User: The target is an S-protein homolog from fabids.

Target sequence: MTVNITNEISGVNNQLTVHCKSGDDDLGVHKLPHLVSYTFTFRPNFWGSTLFYCKFQWSSWLHYFDIYKDSRDNLRCNQTLCLWIISEKGICMFNYDTKNYDYCYAWPLAK

Starting binder sequence: MEKMKKRLEALLAAGDAGSEEERDQFAYDLERYQEMLRTALKNGPFADPAKNREYLRRLREYREMIALLREVLARARARAAQ

A model of the two together, with the target as the first chain:
């Protein structure tokens, strides 16, 4: 399974800092300029608990998001590739059925 | 895992709870490990003995991490309540 995260944050101070972890791995800190991607590959565990979660930071904002869950994403990612885009409004995953980024999750407005 | 475990153990040994930023991160880590444990419990056990041994080992690791995270965060709450 591969996860790809693209920075689509626009405007001033649009560099995206990404720090992802799982139950097994700390993938470290990655700083992405606008429109640059971060990609990582893994094998989901056979007991179905594979979970990757990320901290996203840009400008003065900080948000956490579960970038991969077996229960949500194994089938959605066509069992091979999860494509995410991040913007100021939220994060959206590519839908292979519609060919659009329409699995969207808004960033929380509360601090 | 081993980095986070070692950090948590060092904090507990020193009687410390980490920085505010670090504690915010640990709170999120705790919820994620709880989710991993919940999911693993729902999907197991397994009939294949080799798979079931690996599964059980992983459950212990999840539980150990949860216990460490809870202890550090409980210490942080006690200090904040002073």
């Amino acid at each position: 399974m591969t996860v790809n995260i693209t920075n689509e944050i626009s405007g001033v101070n649009n560099q995206l800092t990404v720090h992802c972890k799982s139950g097994d791995d700390d993938l470290g800190v990655h700083k992405l300029p606008h429109l640059v991607s971060y990609t990582f590959t893994f094998r989901p565990n056979f007991w179905g608990s594979t979970l990757f979660y990320c901290k996203f930071q840009w400008s003065s904002w900080l948000h956490y998001f579960d970038i991969y869950k077996d229960s949500r994403d194994n089938l959605r990612c066509n069992q091979t590739l999860c494509l995410w885009i991040i913007s100021e409004k939220g994060i959206c995953m590519f839908n292979y059925d519609t060919k659009n980024y329409d699995y969207c999750y808004a960033w929380p407005l509360a601090k | 895992m081993e980095k986070m475990k070692k950090r948590l153990e060092a904090l507990l040994a020193a009687g410390d709870a980490g920085s505010e930023e670090e504690r915010d991160q640990f709170a999120y880590d705790l919820e994620r490990y709880q989710e991993m444990l919940r999911t693993a419990l729902k999907n197991g056990p397994f009939a294949d003995p080799a798979k079931n041994r690996e599964y059980l080992r992983r459950l212990r690791e999840y539980r150990e991490m949860i216990a460490l995270l809870r202890e550090v965060l409980a210490r942080a709450r006690a200090r904040a309540a002073q």

Advisor: All the structures and binding outcomes here are computed predictions, not measurements.

User: Do phenylalanine in place of the binder's Gln25, tyrosine in place of Met36 and isoleucine in place of Phe46 together favour binding or disfavour it?

Advisor: Neither, the predictions suggest. Gln25 packs only against the target's Tyr64, whereas phenylalanine also reaches His19, Lys21, Tyr53 and Lys55. Tyr36 adds hydrogen bonds to the target's backbone at Gly23 and Leu51, but Ile46 loses touch with the target's Trp47. Gains and losses may cancel. The starting sequence remains the working design.

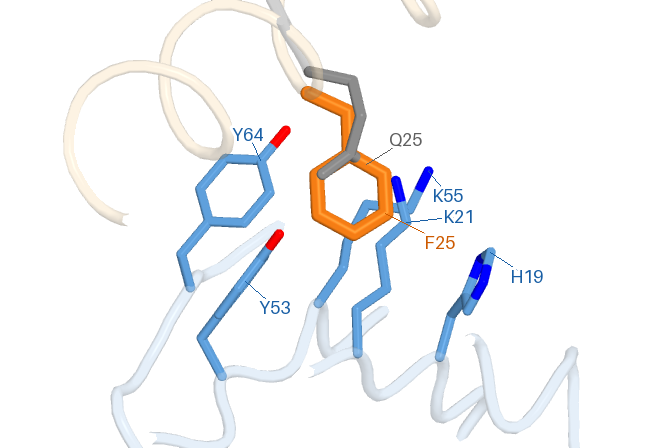
Phenylalanine in place of Gln25 beside His19, Lys21, Tyr53, Lys55 and Tyr64, with the old side chain gray, the new one orange and target residues blue. Here and below, any dashes link polar atoms that lie close in one sampled model; the text follows the consensus of the predictions, so the two can differ.

User: Does the design with histidine in place of Tyr33 lose affinity for the target?

Advisor: No, predicted affinity is preserved. On the binder's second helix, Tyr33 rests on the target's Gly23 and hydrogen-bonds to its backbone. The smaller histidine only grazes Gly23 and Tyr53, so that bond seems dispensable here. Tyrosine stays.

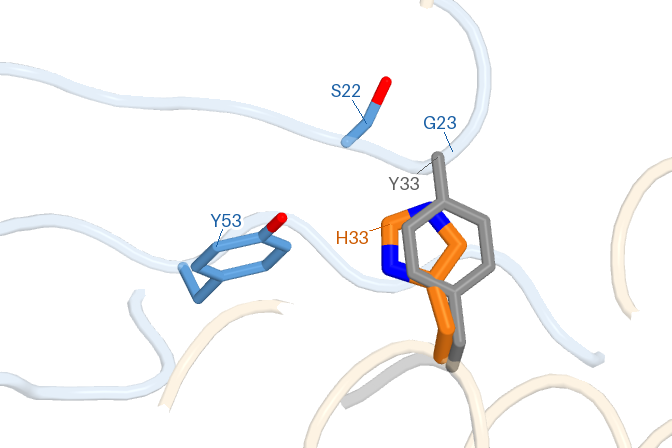
Histidine in place of Tyr33, near the target's Ser22, Gly23 and Tyr53.

User: Would isoleucine in place of Arg23, serine in place of Asp29 and leucine in place of Glu61 be preferred over the working design?

Advisor: Yes, this design is predicted to bind better. Serine keeps the hydrogen bond and packing that Asp29 has with the target's Tyr53, while giving up a salt bridge to Lys21. Leu61, on the third helix, brushes the target's Gly23 and Asp24, and position 23 of the binder makes no lasting contact either way. Removing a negative charge near Asp24 may help, but no single change can be credited. All three enter the working design.

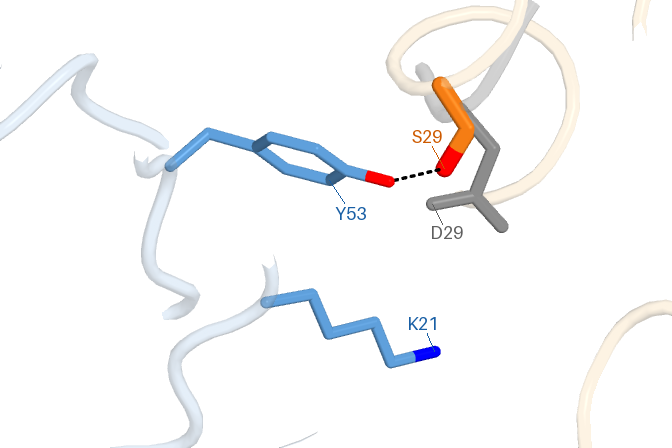
Serine in place of Asp29, with the target's Lys21 and Tyr53.

User: Would methionine in place of Tyr55 leave the binder binding any differently?

Advisor: Yes, more weakly, by prediction. Both side chains lie against the target's Trp47, but a flexible methionine may support that ring less well than an aromatic neighbour does. The binder's Tyr62 also loses a hydrogen bond to Ser49, and its Glu35 a salt bridge to Lys69. Tyr55 is kept.

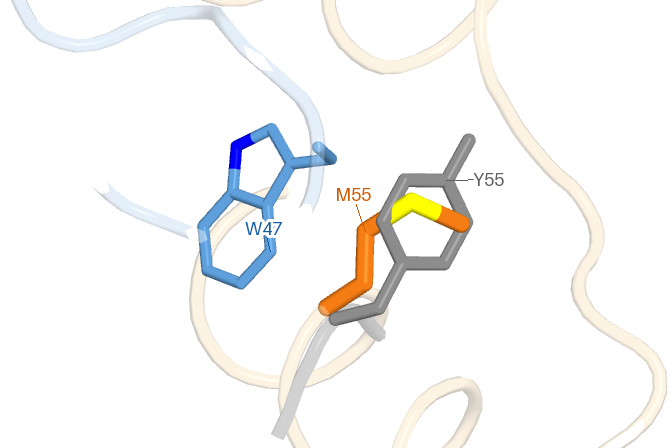
Methionine in place of Tyr55, next to the target's Trp47.

User: How does methionine in place of Lys51 alter the interaction?

Advisor: It leaves the modelled interaction essentially unaltered. Either residue packs from the third helix onto the target's Phe46, which suggests that lysine's hydrocarbon stem matters more than its charge. The working design keeps lysine.

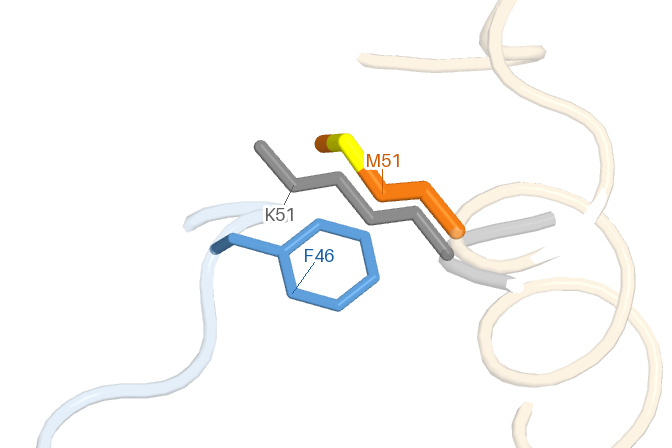
Methionine in place of Lys51, beside the target's Phe46.

User: Does glutamine in place of Asp16 favour binding or disfavour it?

Advisor: Neither, as far as the predictions show. This binder loop position has no sustained contact with the target, charged or neutral, and the change is not adopted.

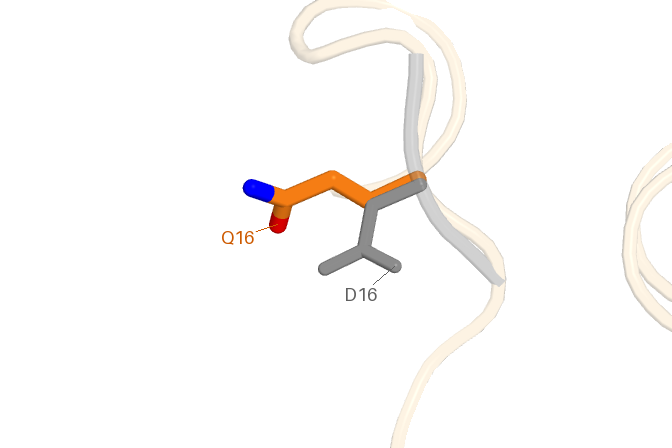
Glutamine in place of Asp16, with no target residue close enough to draw.

User: Does the design with arginine in place of Tyr33 lose affinity?

Advisor: Yes, it suffers a large predicted loss. Arginine keeps the hydrogen bond to the backbone of the target's Gly23 and adds a salt bridge to Asp24, but no longer packs on Gly23. The binder shifts, and its Met1 comes away from that loop. Since histidine is tolerated, the site may suit a flat ring better than a long, charged chain. Tyr33 remains.

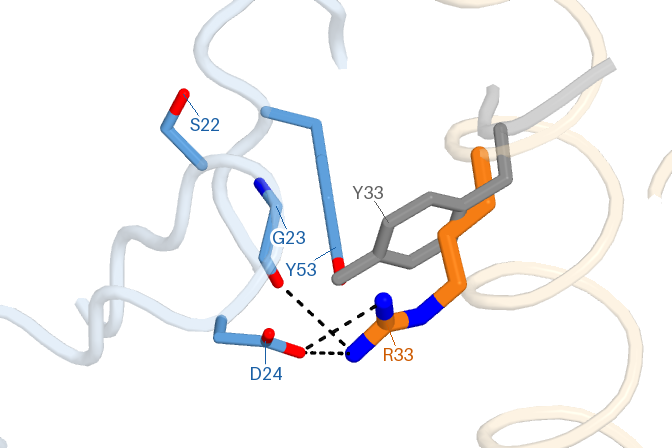
Arginine in place of Tyr33, with the target's Ser22, Gly23, Asp24 and Tyr53.

User: Would arginine in place of Leu41 be preferred over the working design?

Advisor: No, neither is expected to bind better. Although position 41 lies on the second helix, which supplies much of the interface, neither side chain engages the target. Leucine stays.

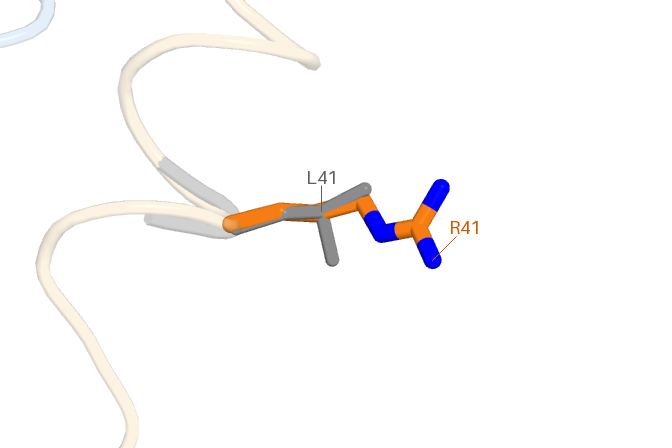
Arginine in place of Leu41, with no target residue near enough to show.

User: Would tryptophan in place of Gln25 make the binder bind any differently?

Advisor: Yes, it is predicted to bind more strongly. Where glutamine meets only the target's Tyr64, the broad indole ring spreads across Lys21, Tyr53, Cys54, Lys55 and Tyr64. Those strand residues offer aromatic rings and lysine stems, so covering them plausibly explains the gain. Phenylalanine reaches much of this patch with no net benefit, but it comes with other changes in an earlier design. Trp25 joins the working design.

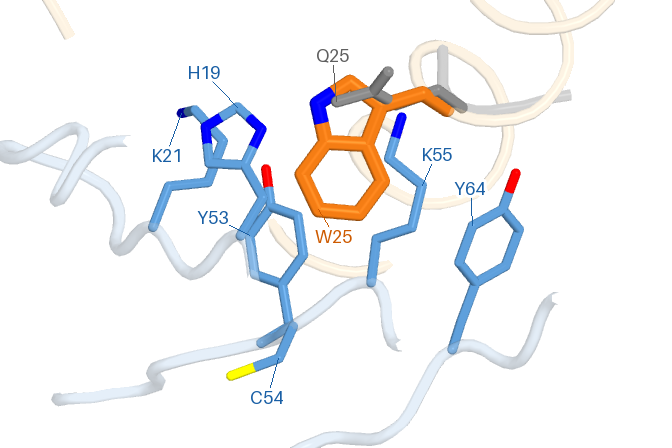
Tryptophan in place of Gln25, among the target's His19, Lys21, Tyr53, Cys54, Lys55 and Tyr64.

User: How do leucine in place of Tyr28, tyrosine in place of Arg32 and threonine in place of Glu35 alter the interaction?

Advisor: The predicted interaction is greatly diminished, and no reliable bound arrangement emerges. In the working design, Tyr28 packs against the target's Tyr53 and Tyr64 and hydrogen-bonds to Asp66. Arg32 and Glu35 both rest on Leu51 and form salt bridges to Asp66 and Lys69, respectively. Disturbing this whole network probably costs too much, though the individual effects cannot be separated. None is retained.

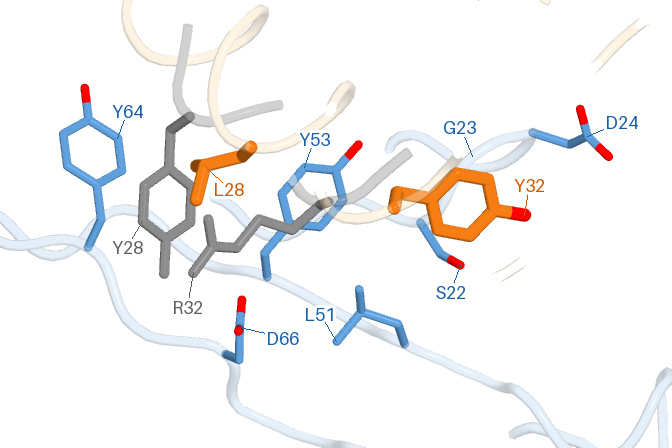
Tyrosine in place of Arg32 and leucine in place of Tyr28, with target residues including Leu51, Tyr53, Tyr64 and Asp66.

User: Does asparagine in place of Met36 favour binding or disfavour it?

Advisor: It disfavours predicted binding. Methionine spans the target's Gly23 and Leu51, while the shorter, polar asparagine touches Ser49 and Leu51 and leaves Gly23. The binder's Glu35 also loses Leu51 and Lys69. A larger, more hydrophobic side chain seems to fit here, consistent with tyrosine being tolerated alongside other changes. Met36 stays.

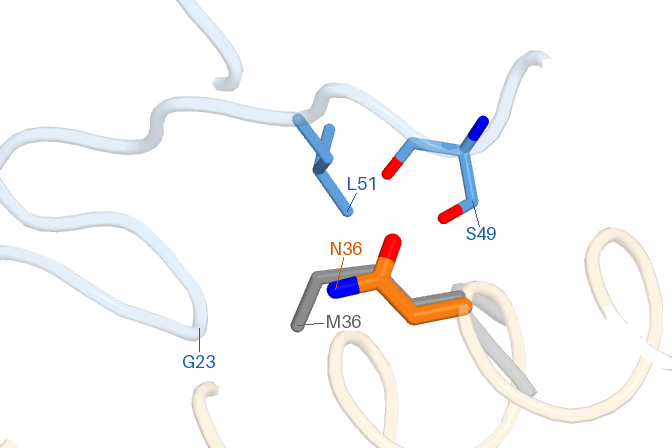
Asparagine in place of Met36, near the target's Gly23, Ser49 and Leu51.

User: With Trp25 now present, does glutamine in place of Asp16 cost any affinity?

Advisor: No, computed affinity is preserved again. The loop residue still sits clear of the target, and the working design keeps aspartate.

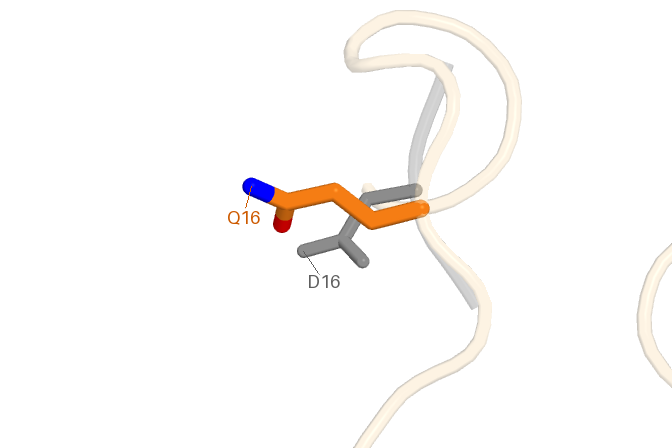
Glutamine in place of Asp16, with no target residue within drawing range.

User: Would alanine in place of Arg58 be preferred over the working design?

Advisor: Yes, it binds better in the predictions. Arg58, on the third helix, packs against the target's Trp47 and Asp24 and forms a salt bridge with the latter. Alanine keeps only the Trp47 contact, while the binder's Tyr62 gains a hydrogen bond to that tryptophan. A small side chain may let the target's loop settle more comfortably, outweighing the lost charge pair. Ala58 is carried forward.

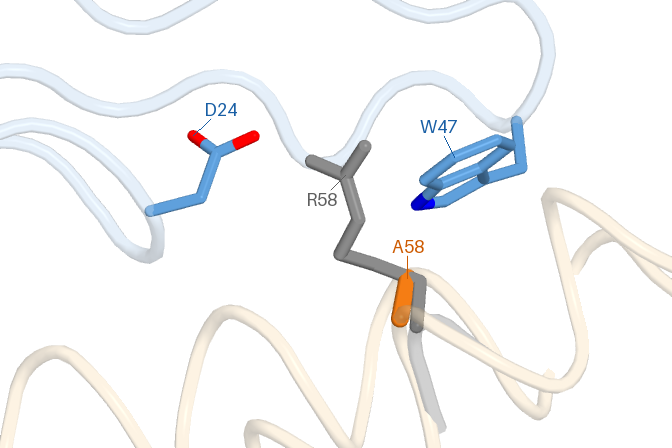
Alanine in place of Arg58, with the target's Asp24 and Trp47.

User: Would glutamine in place of Tyr33, methionine in place of Phe46 and isoleucine in place of Glu54 make any difference to binding?

Advisor: Yes, predicted binding is far weaker. Gln33 still touches the target's Gly23 but lacks tyrosine's hydrogen bonds to that backbone and to Lys21. The binder's Phe46 and Glu54 both pack against the target's Phe46 and Trp47, and neither replacement holds any contact. Uncovering that aromatic loop is a likely cost, though position 33 may contribute too. The working design is unchanged.

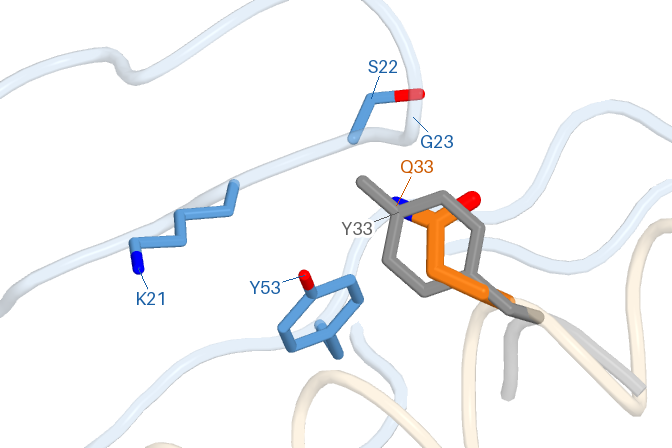
Glutamine in place of Tyr33, beside the target's Lys21, Ser22, Gly23 and Tyr53.

User: How do threonine in place of Ser29, methionine in place of Arg32 and aspartate in place of Glu35 alter the interaction?

Advisor: The modelled interaction is sharply diminished. Threonine keeps serine's contacts with the target's Tyr53. Met32 still packs on Leu51 and Tyr53 but cannot form a salt bridge with Asp66, and the shorter Asp35 keeps Leu51 but no longer pairs with Lys69. The lost bridges are the likeliest cause, although no design tests either alone. These changes are dropped.

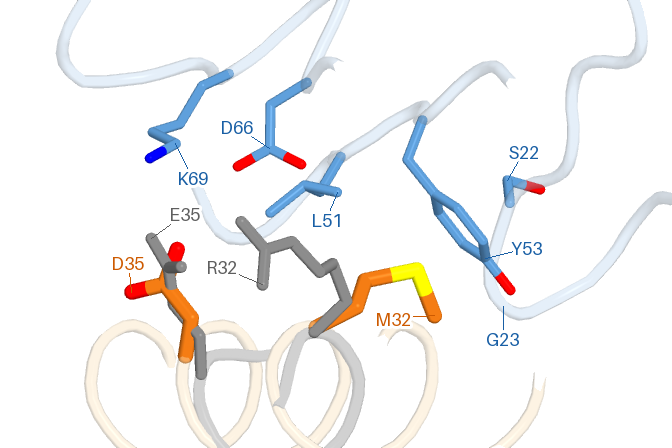
Methionine in place of Arg32 and aspartate in place of Glu35, with target residues including Leu51, Tyr53, Asp66 and Lys69.

User: Does glutamate in place of the binder's Asp24 favour binding or disfavour it?

Advisor: Neither, it seems from the predictions. Both acids pack against the target's Tyr64 and hydrogen-bond to it, so the extra length appears to add little. Aspartate stays.

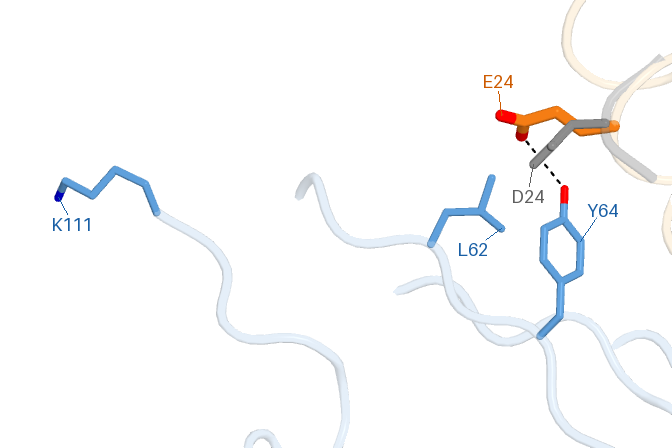
Glutamate in place of the binder's Asp24, near the target's Leu62, Tyr64 and Lys111.

User: Which design comes out best overall?

Advisor: The working design with Ile23, Trp25, Ser29, Ala58 and Leu61. It is predicted to bind far better than the start, with a confidently modelled interface.

Its sequence is: MEKMKKRLEALLAAGDAGSEEEIDWFAYSLERYQEMLRTALKNGPFADPAKNREYLRALRLYREMIALLREVLARARARAAQ

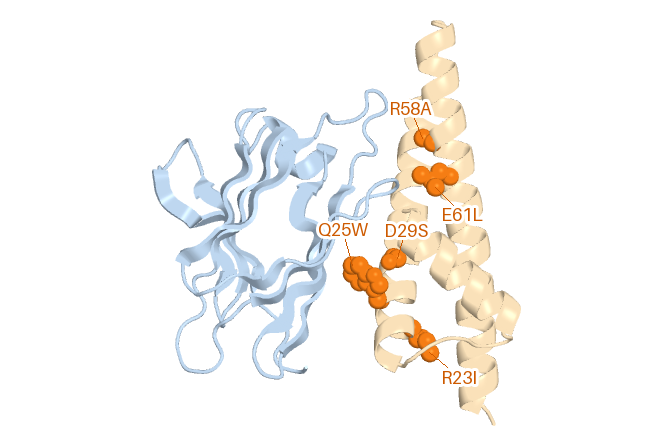
The whole final complex, with the target pale blue, the binder pale orange and side chains that differ from the start as orange spheres.

User: What does this target want from a binder?

Advisor: On the second helix, the predictions favour tryptophan at 25 over the target's strands, a ring at 33 by Gly23, and a sizeable hydrophobic residue at 36 reaching Leu51. They also favour keeping Tyr28, Arg32 and Glu35 as a group facing Tyr53, Asp66 and Lys69. Serine at 29 and leucine at 61 are supported only as a set with Ile23.

Around the target's Phe46 and Trp47, they favour an aromatic residue at binder position 55, a small one at 58, and, less certainly, keeping the binder's Phe46 and Glu54. Positions 16, 24, 41 and 51 tolerate the changes tried.

They argue against arginine at 33, a short polar residue at 36, and replacing Arg32 and Glu35 together. A salt bridge is not automatically an asset, since at both 33 and 58 the design that pairs with the target's Asp24 is predicted to bind more weakly.